Mutating a helical minibinder against PemK

The starting design is a 64-residue minibinder with three helices and an acidic tail, set against strands and loops of the growth inhibitor PemK from Bacteroidota. All structures and binding outcomes here are computer predictions, not measurements.

Target sequence: MMYNQGDIVIIKFPFSDLPEVKKRPALVISNDKVNCTGDYLLVQITSKIKNDGLSFKLSPEDFVNNKSLPLESYIRLHKIFLLNSNLILSKATSIKDVCLSEITKNIIKLIN

Starting design: DEEEKHKKQLIIAKIAIKIIKKMKKKGASKKEIIKLFKFLEEILGDDFDFGWAFLYDILEDDDD

Backbone model:
Amino acid sequence: MMYNQGDIVIIKFPFSDLPEVKKRPALVISNDKVNCTGDYLLVQITSKIKNDGLSFKLSPEDFVNNKSLPLESYIRLHKIFLLNSNLILSKATSIKDVCLSEITKNIIKLIN
Amino acid sequence: DEEEKHKKQLIIAKIAIKIIKKMKKKGASKKEIIKLFKFLEEILGDDFDFGWAFLYDILEDDDD
Repeated sequence: MMYNQGDIVIIKFPFSDLPEVKKRPALVISNDKVNCTGDYLLVQITSKIKNDGLSFKLSPEDFVNNKSLPLESYIRLHKIFLLNSNLILSKATSIKDVCLSEITKNIIKLIN
Repeated sequence: DEEEKHKKQLIIAKIAIKIIKKMKKKGASKKEIIKLFKFLEEILGDDFDFGWAFLYDILEDDDD
């Protein structure tokens, strides 16, 4: 299944200290040049508040068709990772293009 | 359709989150809460995937 930039997807990966597998939300930030390879650049989503200036808060109006998430959600701007599509389970929702552009702009500020 | 599926998943997730927070407040262990996750996943299937992801986030002490 192919995912698009701005999609919020559910991914799986193991606990570091348990045999169980956990599922987590993440935002697709890569474009089709990357995505067509089957690999995706993702950024972490958390419900926890951090006071380090590296969080971007998602507001209800940022979601396409108001399809919000069940908890207050924050993009952790520095928590970028690569994942193959076989570890992406499903699409939960997506964010509007203006929100995606703002997030991308803030991520770029972290690397110049 | 897809909008109705999202609403159902959101409602299920919100109810499950409330239950898990109450269990934590009463001293339930991480293993007991994970048992409930697995039970809910077994009976709800895909309808619980959305809530499942966020329930694990609640359980973690740090997101790092």

Binder helix 1 runs along the target loop from Lys67 to Leu71, with its Leu10, Ala13, Lys14 and Ile17 gathered around target Pro70. Helix 2 makes salt bridges from Lys38 to target Glu20 and from Glu41 to target Lys23. Helix 3 lays Phe50, Ala53 and Phe54 on a largely nonpolar patch that includes target Ile10, Pro25, Leu69 and Pro70, while its Asp57 meets target Arg24, Thr46 and Ser47. The tail reaches toward target lysines. Below, residues belong to the binder unless marked as the target's.

1. W52Y changes a helix 3 tryptophan that rests against target Lys23. For the binder in complex with PemK, this is predicted to be an affinity-neutral change. Tyr52 keeps that contact and adds a hydrogen bond to the backbone of target Glu20. Either ring seems able to cover the lysine's aliphatic stem, and the added bond brings no evident gain. The starting design remains the reference, the best design so far, on which each new trial is built.

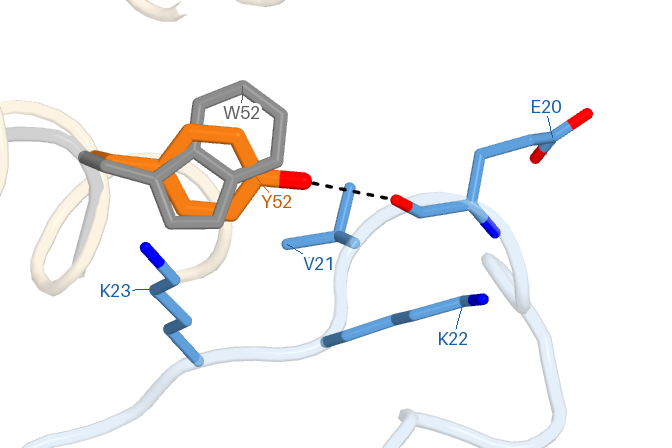
W52Y beside target Glu20 to Lys23, with the old side chain in gray, the new one in orange and target residues in blue. Each close-up shows one of several predicted models, with close polar atoms joined by dashes; some don't hold up in repeat predictions, and the text doesn't count them.

2. A53Y/D62T alters Ala53, which sits against target Ile10, Lys23 and Arg24, and tail residue Asp62, which only grazes target Lys48. Of the two, reference and variant, the better predicted binder is the reference. The variant cannot be placed reliably on the target. A tyrosine may not fit where a methyl group sat, though the tail mutation could also contribute.

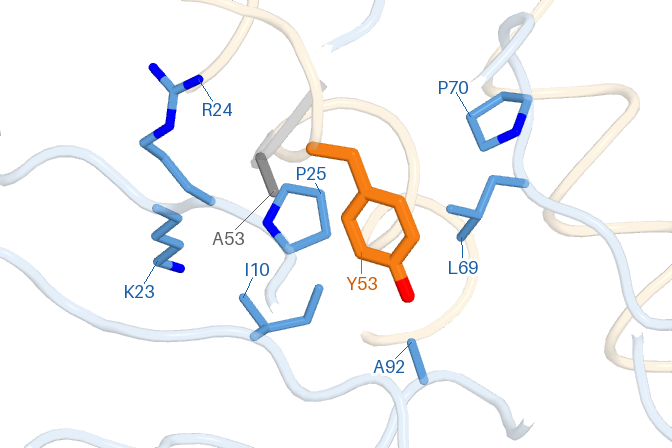
A53Y among target Ile10, Lys23, Arg24, Pro25 and Pro70.

3. K26Q/E41Y/D57E changes one residue in each helix. Lys26 has no lasting target contact, Glu41 pairs with target Lys23, and Asp57 pairs with target Arg24 while hydrogen bonding to target Thr46 and Ser47. These mutations are expected to lower affinity. No dependable bound arrangement emerges. Removing a salt bridge and lengthening a closely coordinated carboxylate are both plausible costs, but this trial cannot separate them.

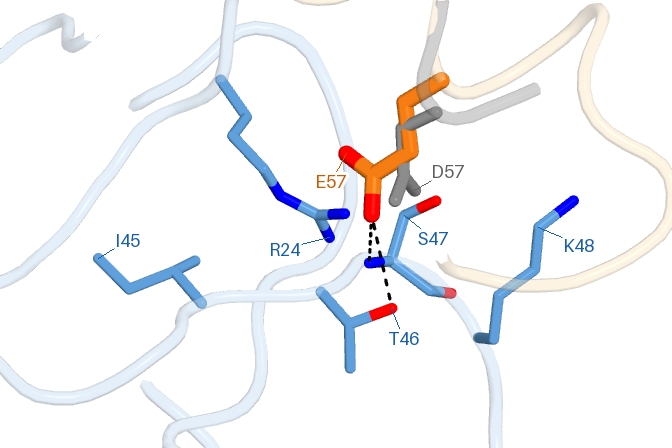
D57E with target Arg24, Thr46, Ser47 and Lys48.

4. E3D/I58F/D63E involves Glu3, which brushes target Lys67, Ile58, which leans on target Leu71, and Asp63, which hydrogen bonds to target Thr46 and pairs with target Lys50. The variant is predicted to bind less avidly than the reference. Its position on the target is too uncertain to read contacts from. All charges are preserved, so the altered reach of the acids or the bulk of Phe58 may be responsible.

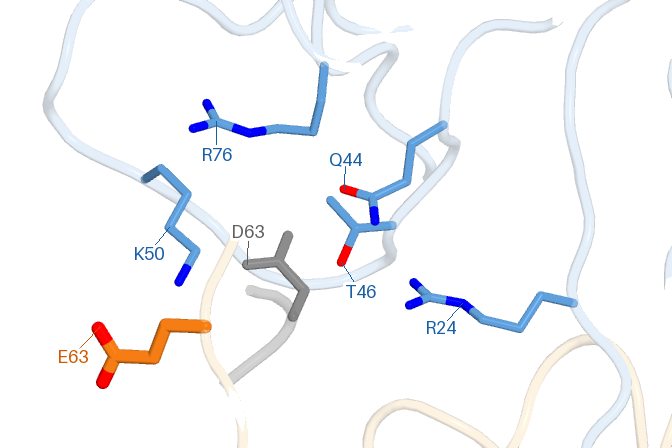
D63E, with the variant overlaid on the earlier design's pose, near target Arg24, Thr46, Lys50 and Arg76.

5. A13L/K21N/K38T replaces Ala13, against target Pro70, Lys21, at the fringe of target Leu71, and Lys38, salt-bridged to target Glu20. In the modelled complex, this is an affinity-reducing change. The variant finds no trustworthy placement. Leucine could crowd the proline, and threonine cannot supply the lysine's charge, but neither effect is tested alone.

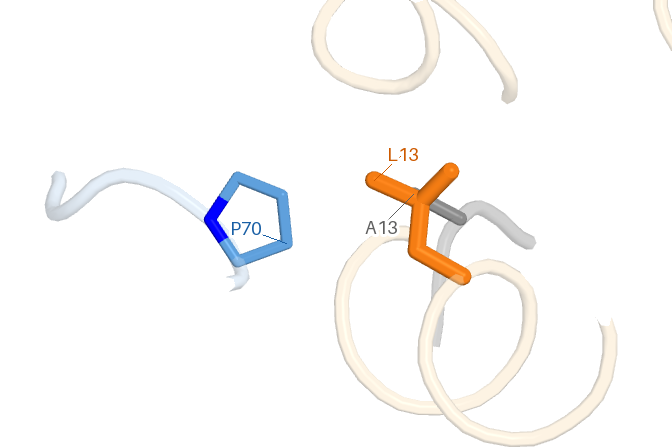
A13L next to target Pro70.

6. E41W/A53W puts tryptophans in place of Glu41, the partner of target Lys23, and Ala53, which touches target Ile10, Lys23 and Arg24. Between this variant and the reference, the prediction favors the reference. Again the binding mode is unresolved. Both large aromatics tried at position 53 accompany this result, suggesting that space there is tight, although each comes with another mutation.

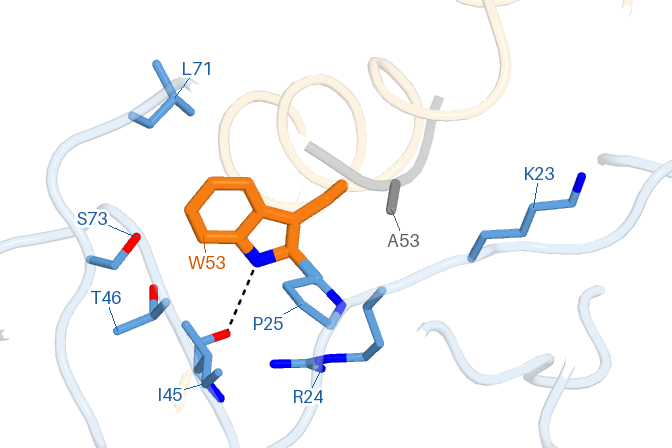
A53W with target Lys23, Arg24, Pro25, Thr46 and Leu71.

7. H6Y/K21R/D49L changes His6, which lies along target Lys67 and hydrogen bonds to the backbone of target Ser68, Lys21, which skims target Leu71, and Asp49, which pairs with target Lys23. The combination is expected to raise affinity. Tyr6 and Arg21 reproduce the old contacts, while Leu49 trades the salt bridge for packing against target Ile10 and Lys23. Elsewhere, Phe54 gains target Ser47, Tyr56 hydrogen bonds to target Asp17, and Leu10 leaves target Leu69. Wider nonpolar coverage by Leu49 is a reasonable explanation, but the credit belongs to the set. All three mutations enter the reference.

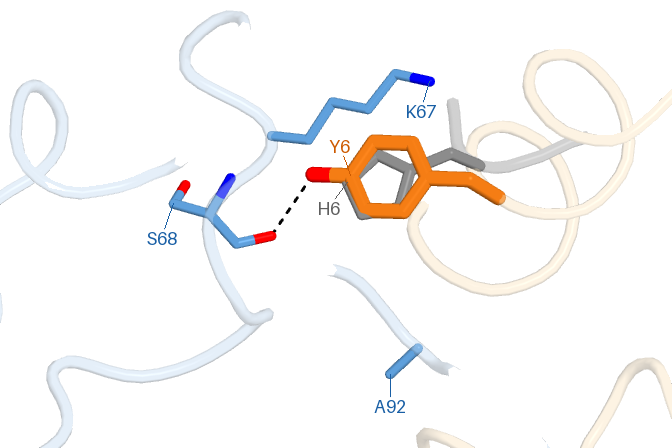
H6Y beside target Lys67, Ser68 and Ala92.

8. L55Y/Y56F/D61K affects Leu55, against target Val21, and Asp61, in marginal contact with target Lys48. It also changes Tyr56, which touches target Phe15, Asp17, Leu18 and Val21 and hydrogen bonds to that aspartate. This variant is predicted to bind less avidly than the reference. Tyr55 only brushes target Val21, Phe56 keeps just faint contact with target Lys23 and Arg24, and Lys61 finds no regular partner. The tail gains contacts, but Ala53 loses target Arg24 and Phe54 loses target Ser47. Helix 3 appears less well seated.

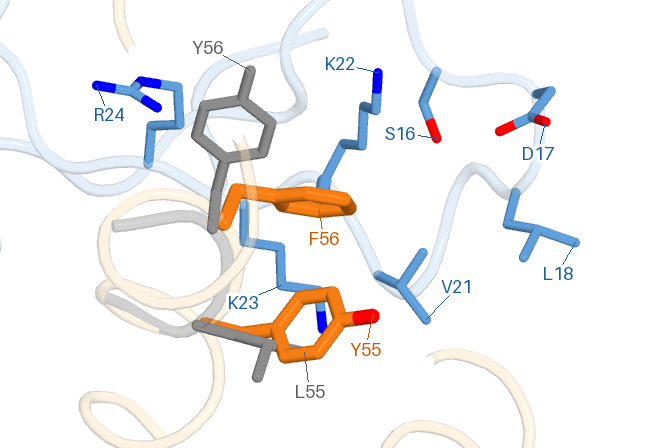
Y56F and L55Y with target Asp17, Leu18, Val21, Lys23 and Arg24.

9. D57Y replaces the aspartate that hydrogen bonds to target Thr46 and Ser47 and, through its backbone, to target Lys48. For the complex, this is computed to be an affinity-reducing change. Tyr57 merely rests on target Ser47, and those hydrogen bonds disappear. Phe54 also loses target Ser47, and Tyr56 loses target Asp17. As a single mutation, this is good evidence that the polar site prefers a compact hydrogen bond acceptor to a large ring.

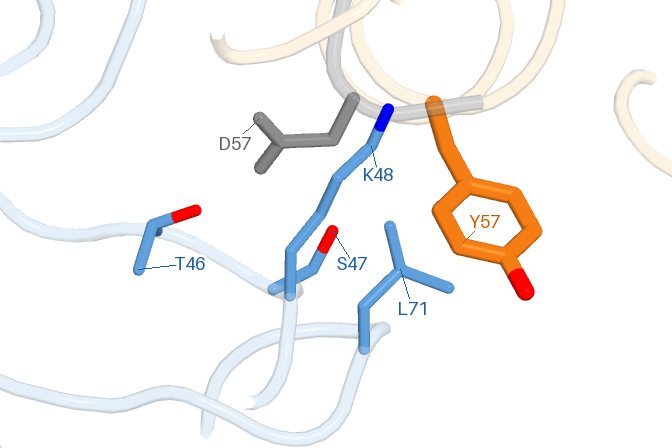
D57Y near target Thr46, Ser47, Lys48 and Leu71.

10. Y6F/W52Y/Y56A alters Tyr6, at target Lys67 and Ser68, Trp52, on target Lys23, and Tyr56, at target Phe15, Asp17, Leu18 and Val21. Of the two designs, the reference is the better predicted binder. Phe6 stays on target Lys67 but loses the hydrogen bond to target Ser68. Ala56 reaches only target Val21 and Arg24, while Tyr52 again bonds to the backbone of target Glu20. Since W52Y is neutral in trial 1, the missing hydroxyl at 6 and missing phenol at 56 are the likelier causes.

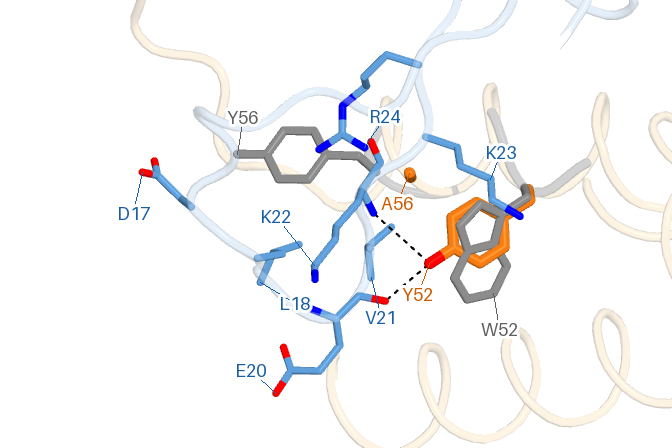
Y56A and W52Y with target Asp17, Leu18, Glu20, Val21, Lys23 and Arg24.

11. F50L/I58L changes Phe50, against target Pro70 and Ala92, and Ile58, against target Leu71. The pair is expected to raise affinity for PemK. Leu50 keeps target Pro70 and exchanges target Ala92 for target Ile10, while Leu58 stays on target Leu71. A close approach of like charges, Glu60 and target Asp17, also disappears. The leucines may let helix 3 settle more comfortably, though their separate shares are unknown. Both are carried forward.

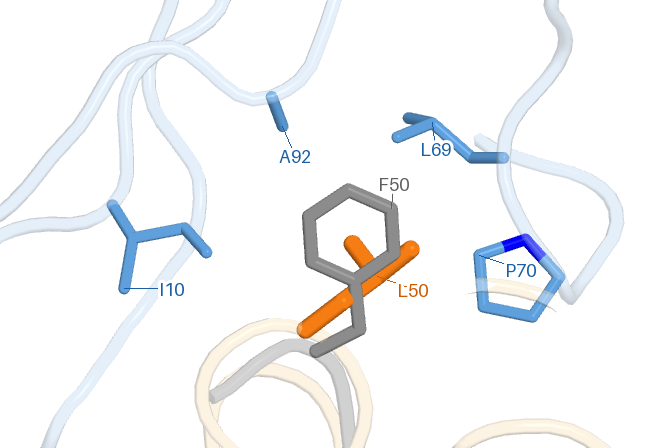
F50L among target Ile10, Leu69, Pro70 and Ala92.

12. W52L/Y56P replaces Trp52, on target Lys23, and Tyr56, which in this reference lies against target Leu18 and Lys22. The variant is predicted to bind about as well as the reference. Leu52 still covers target Lys23, and Pro56 meets target Phe15, Val21 and Arg24. Proline usually strains a helix, so the new packing or the accompanying leucine may offset a cost. Neither mutation is kept.

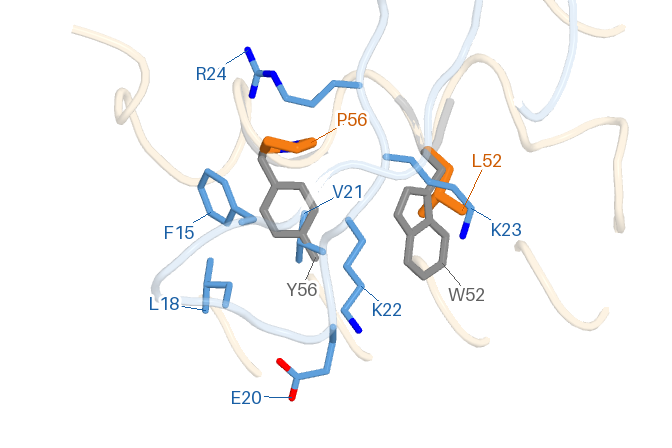
Y56P and W52L with target Phe15, Leu18, Val21, Lys23 and Arg24.

13. I43K changes a helix 2 isoleucine that has no persistent contact with the target. In the complex, it is predicted to be an affinity-enhancing change. Lys43 has no such contact either, and the one gain is between Tyr56 and target Val21. The contacts do not really explain this result, which may reflect an indirect effect on the binder's fold or charge. I43K joins the reference.

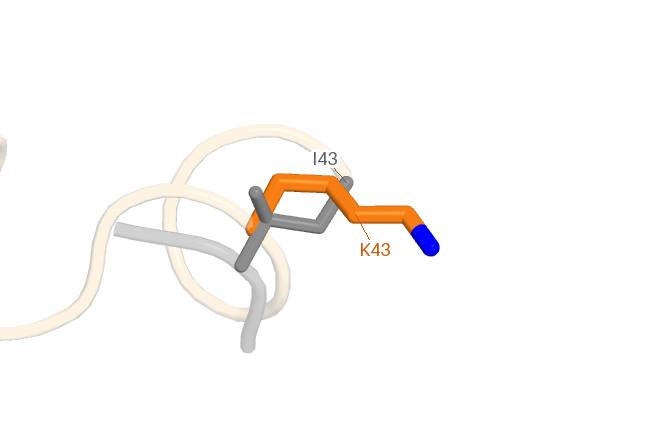
I43K, with no target residue near enough to be drawn.

14. E3Q/W52E/E60D changes Glu3, against target Lys67, Trp52, against target Lys23, and Glu60, which touches target Lys48 and pairs with target Lys50. Of the two, the reference is the better predicted binder by a wide margin. Gln3 keeps its contact, and Glu52 even adds a salt bridge to target Lys23. Asp60 makes a backbone hydrogen bond to target Lys48, leaving target Lys50 to Asp63. Meanwhile Ile34 and Leu55 lose target Val21, and Phe54 loses target Ser47. New ion pairs apparently fail to make up for lost packing, though no single mutation can be blamed.

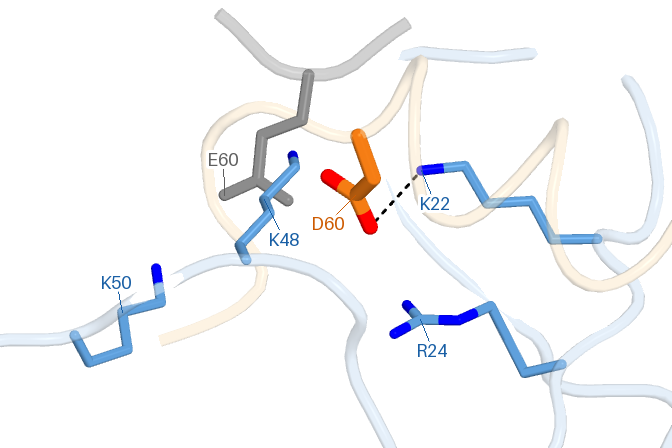
E60D near target Lys22, Arg24, Lys48 and Lys50.

15. K5R/Y56P changes Lys5, which has no regular target partner, and Tyr56, which now hydrogen bonds to target Asp17 and also touches target Leu18, Val21 and Arg24. The variant is expected to bind less avidly than the reference. Arg5 remains uninvolved, and Pro56 holds only target Val21. Leu59 loses target Leu18, and the backbone hydrogen bond to target Lys48 passes from Asp57 to Asp61. Thinner coverage of the target loop around Leu18 may contribute.

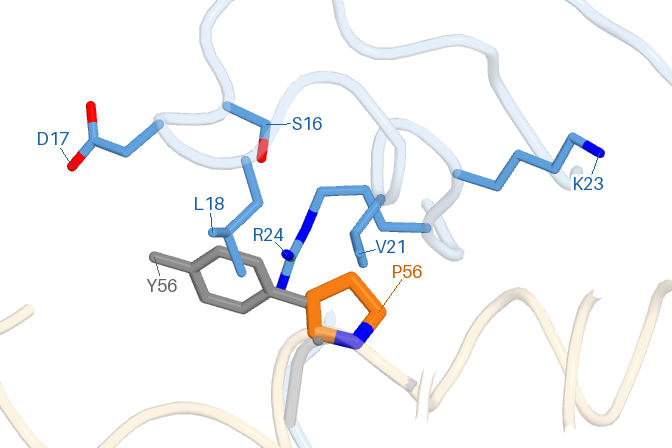
Y56P with target Asp17, Leu18, Val21 and Arg24.

16. Y56P/D61P replaces the same tyrosine, at target Asp17, Leu18, Val21 and Arg24, along with Asp61, which has no stable target contact. For the bound complex, this is modelled as an affinity-reducing change. Pro56 touches target Phe15, Val21 and Arg24, the Pro61 backbone bonds to target Lys48, and Tyr6 gains target Ala92 and Thr93. These additions seem not to repay the loss of the tyrosine's contacts, of Ile34 on target Glu20 and of Phe54 on target Ser47.

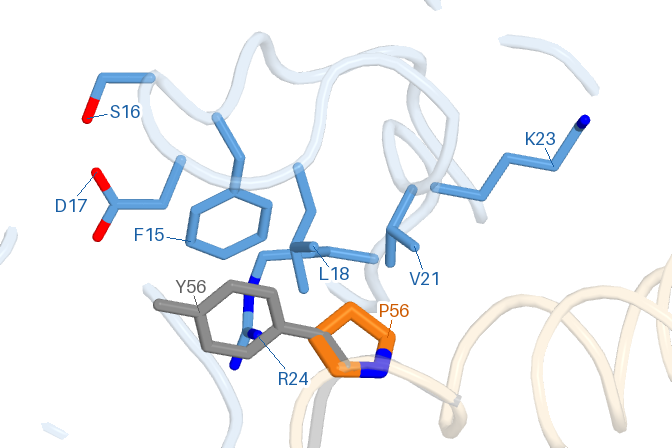
Y56P with target Phe15, Asp17, Leu18, Val21 and Arg24.

17. Y56P alone removes the ring that spans target Asp17, Leu18, Val21 and Arg24. The mutation is expected to lower affinity. Pro56 retains target Val21 and Arg24 but not target Asp17 or Leu18, and Phe54 loses target Ser47, although helix 1 gains some contacts. Proline therefore carries a cost in this reference. The neutral result in trial 12 may differ because Tyr56 there has no hydrogen bond to lose, or because W52L compensates.

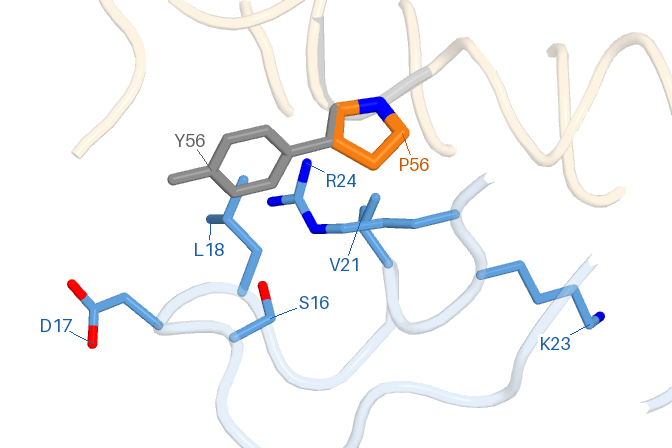
Y56P beside target Ser16, Asp17, Leu18, Val21 and Arg24.

18. K5R alone changes the helix 1 lysine that makes no sustained target contact. This variant is predicted to bind less avidly than the reference. Arg5 also stays out of the interface, yet Ile34 and Leu55 lose target Val21, and Tyr56 gives up its hydrogen bond to target Asp17 while gaining target Lys22. A small shift in seating is possible, but nothing local explains it.

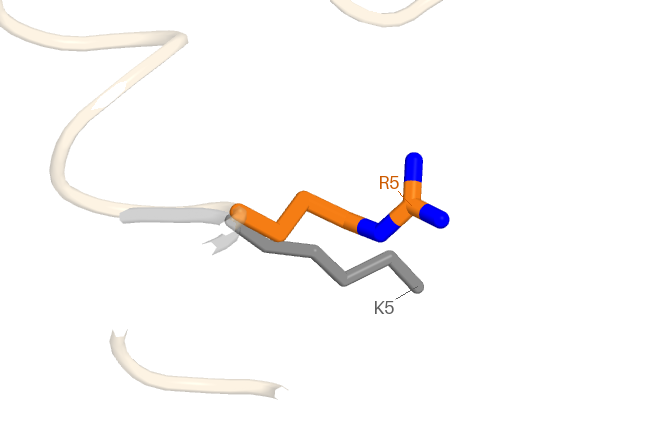
K5R, with no target residue within drawing range.

The best design overall comes from trial 13 and carries H6Y/K21R/I43K/D49L/F50L/I58L. It is predicted to bind far better than the start, and its interface is modelled with confidence.

Final design: DEEEKYKKQLIIAKIAIKIIRKMKKKGASKKEIIKLFKFLEEKLGDDFLLGWAFLYDLLEDDDD

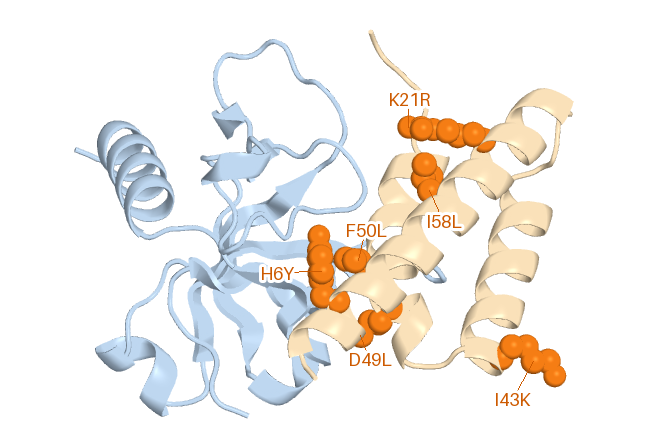
The final complex, with the target in pale blue, the binder in pale orange and the side chains that differ from the start as orange spheres.

The predictions favor a nonpolar helix 3 face with carefully sized side chains. Leu49, Leu50 and a small Ala53 cover target Ile10, while Phe54 spans target Pro25, Ser47 and Leu69 to Leu71. Leu10, Ala13, Lys14 and Ile17 surround target Pro70, and position 6 seems to suit a ring that can hydrogen bond to the backbone of target Ser68.

Around that core, they favor aspartate at 57 for target Arg24, Thr46 and Ser47, tyrosine at 56 for target Asp17 and Leu18, and nonpolar Ile34 and Leu55 for target Val21. Position 52 accepts tryptophan or tyrosine over target Lys23, and perhaps leucine. Lys38, Glu41 and the acidic tail supply complementary charges.

The predictions argue most directly against tyrosine at 57 and, in the final background, proline at 56 or arginine at 5. On the weaker evidence of combined mutations, they also discourage large aromatics at 53, glutamate at 52 and removing the hydroxyls at 6 and 56. As positions 5 and 43 show, residues outside the interface can move predicted affinity in either direction.